The target was a glutaredoxin from Veillonellaceae.

Target sequence: MKLYVSHLCPECPPVLELIKEKGLNIPVVNITGSMPELKEFLHLRDTRPEFDSRRAGGYVGVPGLVTDEDTILFDEDLKKYLEAK

Starting minibinder sequence: QELYSLEENERYIDVIASMIKHFGVVFFDDVFEMLEEIIRNSKDPEEIEKRVIKVFGKVLKDKEDRKLFKKKMKKIIKDNPEAKKLLDEYFQ

Modelled complex:
Amino acid sequence: MKLYVSHLCPECPPVLELIKEKGLNIPVVNITGSMPELKEFLHLRDTRPEFDSRRAGGYVGVPGLVTDEDTILFDEDLKKYLEAK
Amino acid sequence: QELYSLEENERYIDVIASMIKHFGVVFFDDVFEMLEEIIRNSKDPEEIEKRVIKVFGKVLKDKEDRKLFKKKMKKIIKDNPEAKKLLDEYFQ
């Protein structure tokens, strides 16, 4: 699992708290923390079909979770996945 | 330290602008640190300064936020008369 967030995103802290509460050790990428982190995220955002609606709508797509099954989840699907861990 | 292309920096600026557009301005000091880093590590810092001014001039709506942005950008811009002119034009 890998979590993509931004320190400018107010929807990201609740997900980070959920991970902490469950004691999950998930790598976190802050897409606005450095250019290398942004490039890693933009590669996914540019190429992965899970981002299609977000690209079309002008949304960045954070928080975004890459699962152990190599899928990308957002919003309630992301929270449900983490709650089941 | 590797310098970033104009295209890479433009994408980064657009991500920050999208965050401000959808969520508003929450952490201005962090934004300015990021912008200063982009400019310092750019292959073309003078073009990035102008791009930042144009993009933020469109997304910043609040008068106090615009005033703070102008003040901070004056410190970041050094020897770029064109960027200083744009800053005065966009943030009157």
């Amino acid at each position: 699992m890998k979590l993509y967030v931004s320190h400018l995103c107010p929807e990201c802290p609740p997900v980070l708290e959920l991970i902490k509460e469950k004691g999950l050790n998930i790598p976190v990428v802050n897409i606005t923390g450095s250019m290398p982190e942004l490039k890693e995220f933009l590669h996914l955002r540019d190429t992965r079909p899970e981002f299609d609606s977000r690209r079309a709508g002008g949304y960045v797509g954070v928080p975004g979770l890459v699962t152990d099954e190599d899928t990308i989840l957002f919003d309630e699907d992301l929270k449900k996945y983490l709650e089941a861990k | 330290q590797e310098l970033y292309s104009l295209e890479e920096n433009e994408r980064y600026i657009d991500v920050i602008a999208s965050m401000i557009k959808h969520f508003g301005v929450v952490f201005f000091d962090d934004v300015f640190e990021m912008l200063e880093e982009i400019i310092r590590n750019s292959k073309d810092p003078e073009e990035i300064e102008k791009r930042v001014i144009k993009v933020f001039g469109k997304v910043l709506k609040d008068k106090e936020d615009r005033k703070l942005f102008k003040k901070k950008m004056k410190k970041i811009i050094k020897d770029n008369p064109e960027a200083k002119k744009l800053l005065d034009e966009y943030f009157q």

None of these binders was made or assayed, and all structures and effects on binding are computed predictions.

The first design combined Y12M, M19F and V52T and ranked lower than the starting binder, which remained the template. In the template's first helix, Tyr12 hydrogen-bonded to the backbone of target Thr32 and lay against Met35 and Leu38, while binder Met19 touched target Leu8 and Val60. Val52, in the binder's third helix, had no lasting target contact. The variant could not be placed reliably on the target, and the drop could not be traced to any one substitution.

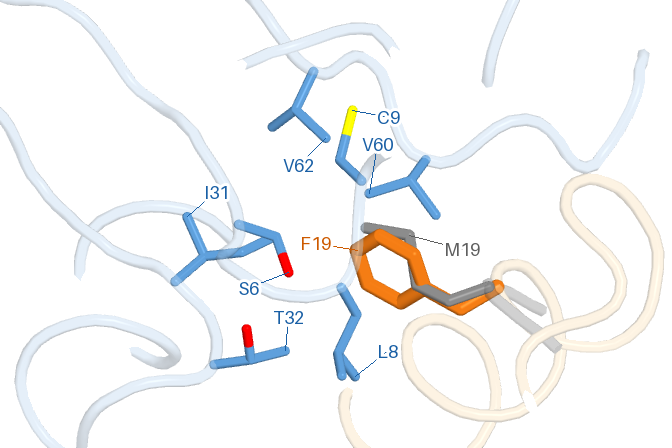
M19F near target Leu8, Val60 and Val62, with the old side chain in gray, the new one in orange and target residues in blue. These views use one predicted model apiece and draw its polar contacts as dashes; the text follows the consensus of the predictions, so the two can differ.

With R11T, I16L and M19Q, all in the first helix, predicted binding was weaker. Binder Arg11 had formed a salt bridge with target Asp46 and leaned on Leu42, and binder Ile16 had only grazed target Leu8. No dependable binding mode emerged. Removing the charge at position 11 or putting a polar amide between target Leu8 and Val60 could each have been costly.

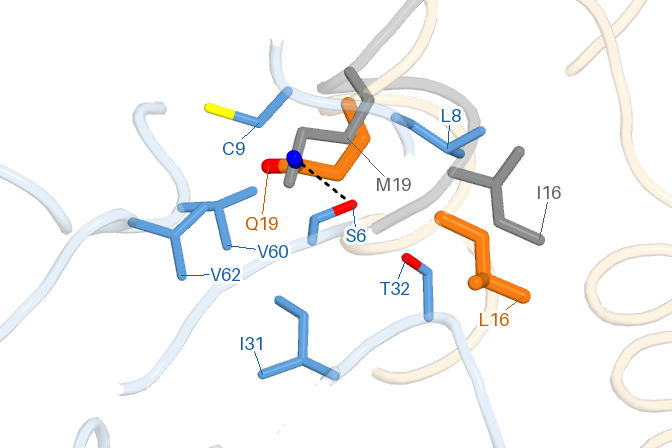
M19Q and I16L near target Leu8, Val60 and Val62.

A design carrying V15L, M19Q and F27Y underperformed the template by a wide margin in silico. Binder Val15 had rested on target Leu38 and Val60, and Phe27, in the loop after the binder's first helix, on target Leu8. The variant's position on the target was uncertain. It added bulk or polarity at each of these hydrophobic contacts, and any of them may have contributed.

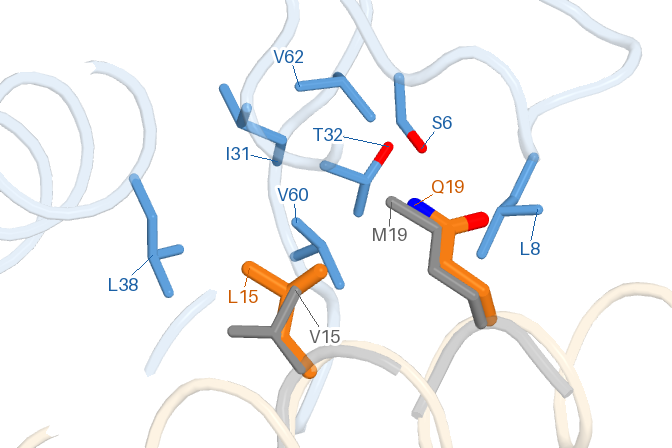
V15L and M19Q among target Leu8, Leu38 and Val60.

The pairing of E10S in the first helix with K50I in the third ranked higher and became the template. Neither position touched the target consistently before or after. New contacts appeared elsewhere, between binder Glu8 and target Met35, binder Ile16 and target Leu8, and binder Met19 and target Val62. The substitutions may have changed how the binder's helices settled, although their separate effects were unknown.

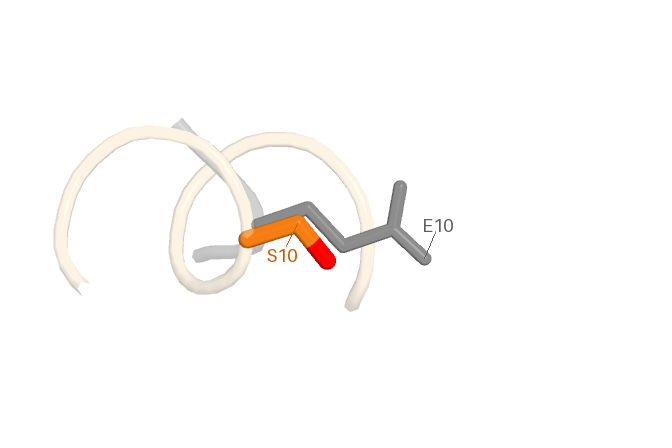
E10S, with no target residue near enough to be drawn.

M19F alone gave stronger predicted binding and was carried forward. Binder Met19 had touched target Leu8, Val60 and Val62. Phe19 kept these and also reached Ser6, Cys9 and Ile31, while binder Phe23 gave up its contact with target Cys9. The broad, rigid ring probably filled the largely hydrophobic space between the target's loops better than methionine did. The same substitution had been in the first design, so a lower-ranking combination can conceal a useful change.

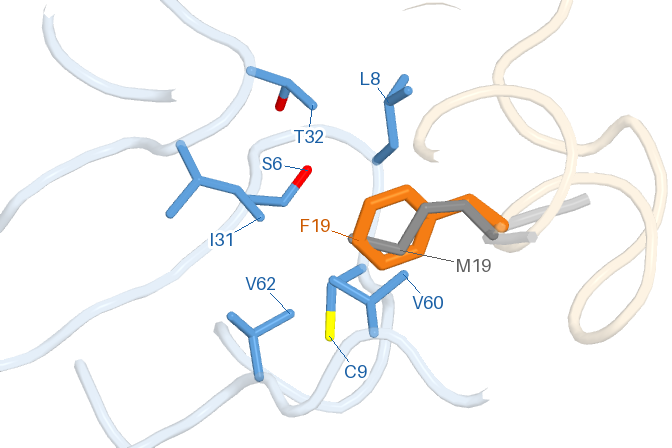
M19F surrounded by target Ser6, Leu8, Cys9, Ile31, Val60 and Val62.

Together, Y12F, S18V and F19L ranked far lower than the template. Binder Phe12 stayed against target Thr32, Met35 and Leu38 but lost the hydrogen bond to Thr32 and the contact with Ser34. Binder Val18 touched target Val60 but could not replace the hydrogen bond from Ser18 to the backbone of target Gly58. Binder Leu19 reached only target Leu8 and Val60, and binder Phe23 returned to target Cys9. Lost polar contacts and thinner packing were both plausible causes.

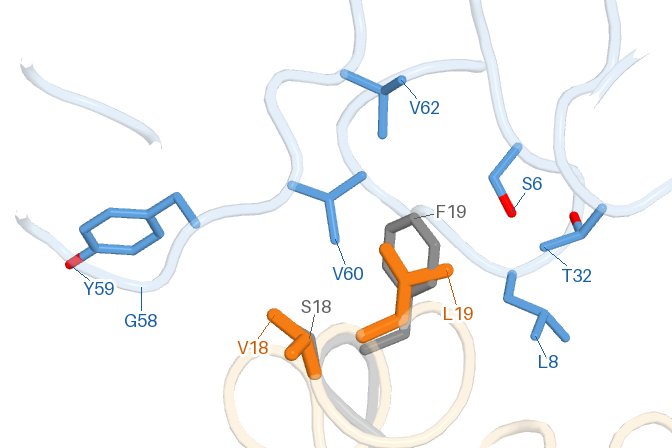
F19L and S18V beside target Leu8, Gly58, Tyr59 and Val60.

The next design, F19I with V31I, underperformed in silico. Of the target residues around the Phe19 ring, isoleucine retained only Leu8. Binder Phe23 again met target Cys9, and binder Ser18 lost its hydrogen bond to target Gly58. In the binder's second helix, Ile31 touched target Leu8 just as Val31 had. The contacts pointed mainly to position 19, where a shorter, branched side chain seemed to leave the space underfilled, though that substitution was not tried alone.

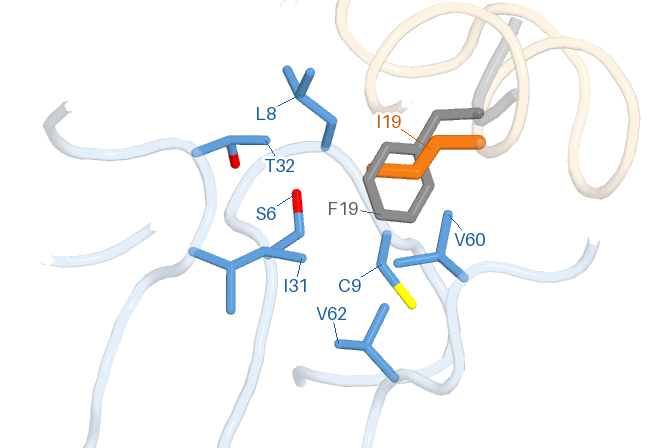
F19I near target Ser6, Leu8, Cys9, Val60 and Val62.

Predicted binding was much weaker after the single substitution D30Y. Asp30, in the binder's second helix, had sat against target His7, and with tyrosine there the complex had no well-defined arrangement. A small acidic side chain may suit the neighboring histidine, whereas a large ring may crowd this target loop.

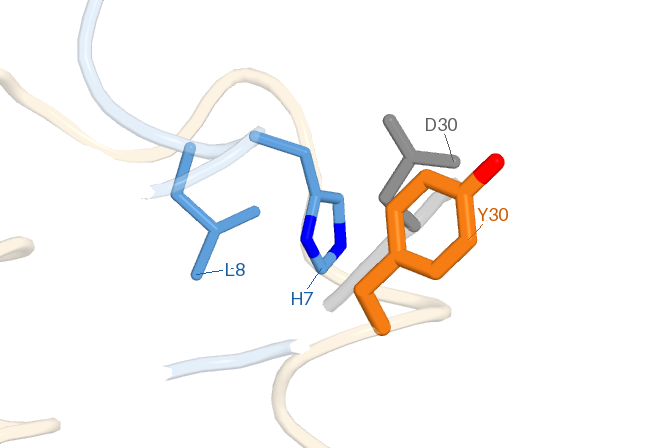
D30Y next to target His7 and Leu8.

Combining N9Y, V31I and M34W sent the design far lower in the ranking. Binder Tyr9 made fuller contact with target Met35 than Asn9 had, and binder Ile31 stayed on target Leu8. However, binder Met34 had fitted against target His7, Leu8 and Thr32, whereas Trp34 merely brushed Thr32. Binder Glu8 also stopped packing against target Met35 and Lys39. The rigid indole may have been unable to follow a surface that flexible methionine could, but the other substitutions could have shared the cost.

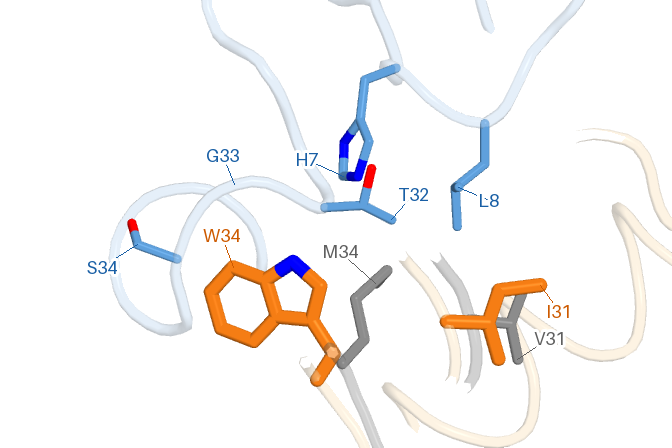
M34W and V31I near target His7, Leu8 and Thr32.

Y4L by itself strongly underperformed the template in silico. Tyr4, in the loop at the binder's N-terminus, had lain on target Met35, and the leucine variant yielded no trustworthy placement. Aromatic rings pair well with methionine side chains, so the tyrosine may have held this end of the interface in a way that the smaller leucine could not.

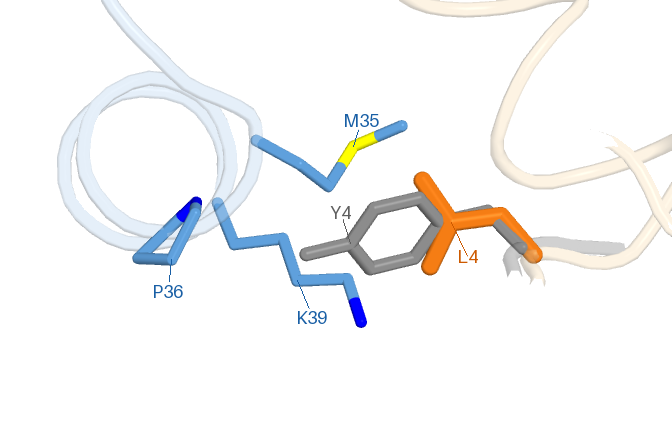
Y4L, laid onto the template's pose, near target Met35, Pro36 and Lys39.

The R11H design ranked lower. Binder His11 kept the contact with target Leu42 but lost the salt bridge to Asp46. It also removed a positive charge from the vicinity of target Arg45, which evidently did not compensate. Histidine is shorter than arginine and mostly neutral, so the missing ion pair was the likely reason.

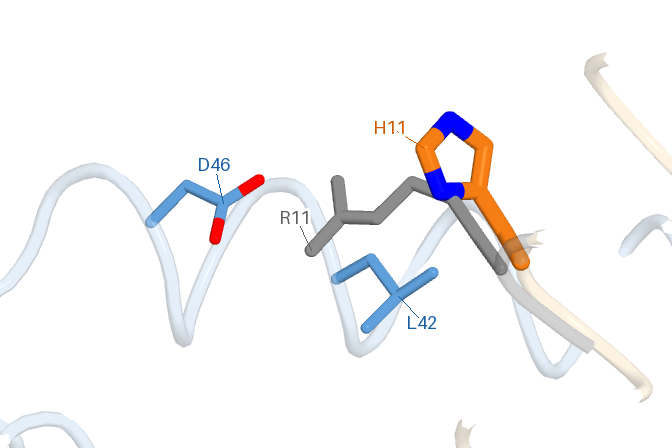
R11H beside target Leu42 and Asp46.

For V15F with F23M, predicted binding was far weaker. Binder Val15 had fitted against target Leu38 and Val60, and Phe23, further along the first helix, had covered target Pro10 and Glu11. No reliable model of the complex resulted. Both designs that enlarged position 15 ranked far lower, suggesting limited room there, but each had other changes, here the loss of a ring stacked on proline.

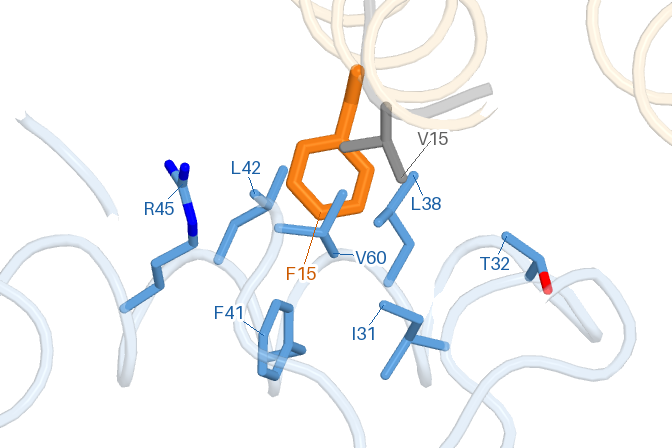
V15F near target Leu38, Phe41, Leu42 and Val60.

On its own, Y12I ranked much lower than the template. Binder Tyr12 had spanned target Thr32, Ser34, Met35 and Leu38 and hydrogen-bonded to the Thr32 backbone. With isoleucine, the binder could no longer be positioned with confidence. A short side chain that branches next to the backbone may have lacked the reach or shape for this site.

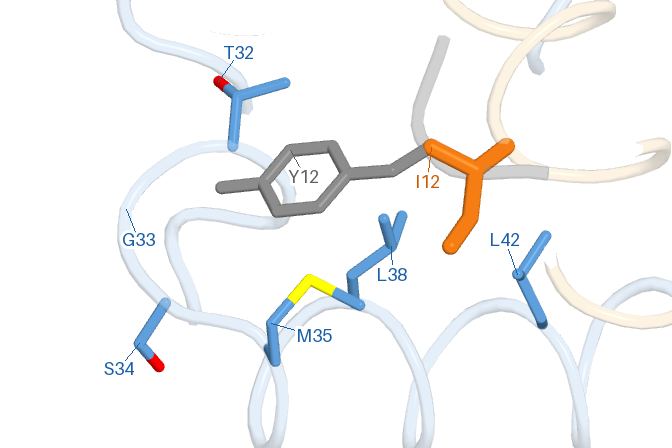
Y12I facing target Thr32, Ser34, Met35 and Leu38.

The combination of Y4L, H22Q and L86A underperformed heavily in silico. This time binder Leu4 was modelled against target Met35, and binder Gln22 touched target Tyr59 as His22 had. Position 86, in the binder's fifth helix, had no persistent target contact. Binder Glu8 no longer packed against target Met35 and Lys39, nor binder Tyr12 against target Thr32, suggesting a loosening at the N-terminal end. Y4L had caused a large drop alone and might have accounted for this one.

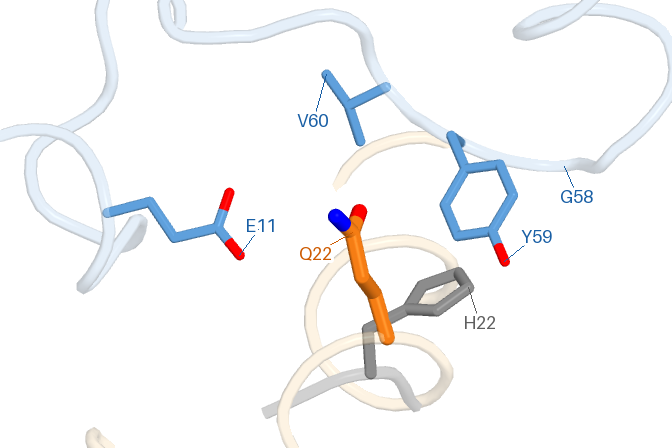
H22Q beside target Tyr59, with Glu11, Gly58 and Val60 nearby.

A design with Q1S, Y12M and F27H outperformed the template in silico and replaced it. The binder's first residue made no stable target contact in either form. Binder Met12 held on to target Thr32 and Leu38 but lost Ser34, Met35 and the hydrogen bond. Binder His27 kept target Leu8 but lost Pro10. These contacts did not explain the gain, and no single substitution could be credited. The result did show that the Tyr12 hydrogen bond was dispensable in this setting, perhaps because long, unbranched methionine could adapt where isoleucine could not.

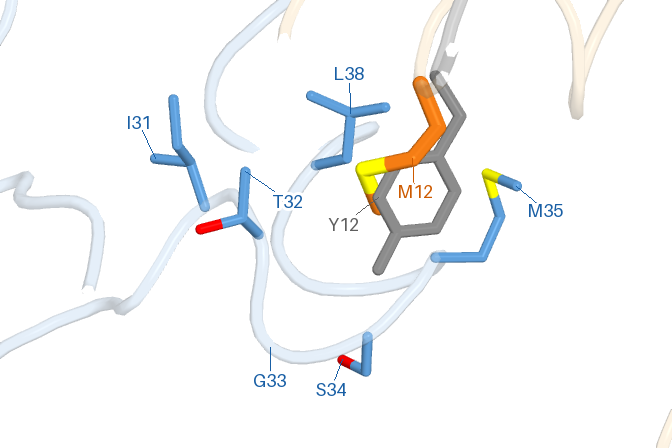
Y12M near target Thr32, Ser34, Met35 and Leu38.

Adding F28L, D30H and K84L to the new template made predicted binding weaker. Binder positions 28 and 84, in the second and fifth helices, had no regular target contact before or after. Binder Asp30 had rested against target His7, while His30 only skimmed target His7 and Leu8. As with D30Y, a ring seemed to suit this position less well than aspartate, although the other substitutions may have affected the binder's fold.

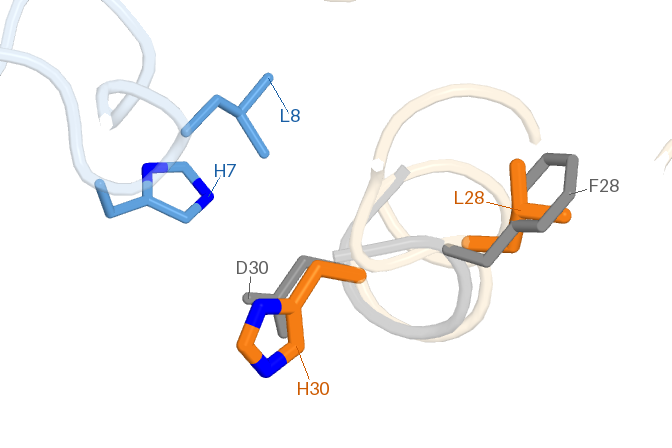
D30H and F28L, shown with target His7 and Leu8.

The best design overall carried Q1S, E10S, Y12M, M19F, F27H and K50I. It ranked far higher than the starting binder, and its interface was predicted with confidence.

Final sequence: SELYSLEENSRMIDVIASFIKHFGVVHFDDVFEMLEEIIRNSKDPEEIEIRVIKVFGKVLKDKEDRKLFKKKMKKIIKDNPEAKKLLDEYFQ

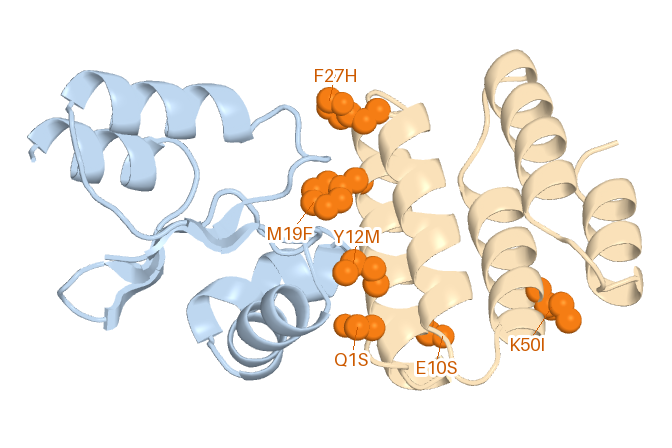
The final complex, with the target in pale blue, the binder in pale orange and side chains that differ from the start as orange spheres.

The predictions favored a binder whose first helix laid hydrophobic side chains across target Leu8, Leu38, Val60 and Val62. The clearest gain came from phenylalanine at binder position 19, which also reached target Ser6 and Cys9. Designs with leucine, isoleucine or glutamine there all ranked lower, though each had other changes. Position 12 accommodated tyrosine or methionine against target Thr32 and Leu38, and position 15 appeared to need something as compact as valine.

Around that core, single substitutions supported binder Tyr4 on target Met35, binder Arg11 paired with target Asp46, and binder Asp30 beside target His7. The best model also kept a salt bridge from binder Glu8 to target Lys39 and a hydrogen bond from binder Ser18 to target Gly58. Binder His22 lay on target Tyr59, binder Phe23 on target Pro10, and binder Met34 along target His7, Leu8 and Thr32, though none of these was varied alone.

The predictions argued against leucine at binder position 4, isoleucine at 12, losing the positive charge at 11 and placing a ring at 30, and less firmly against extra bulk at 15 or 34.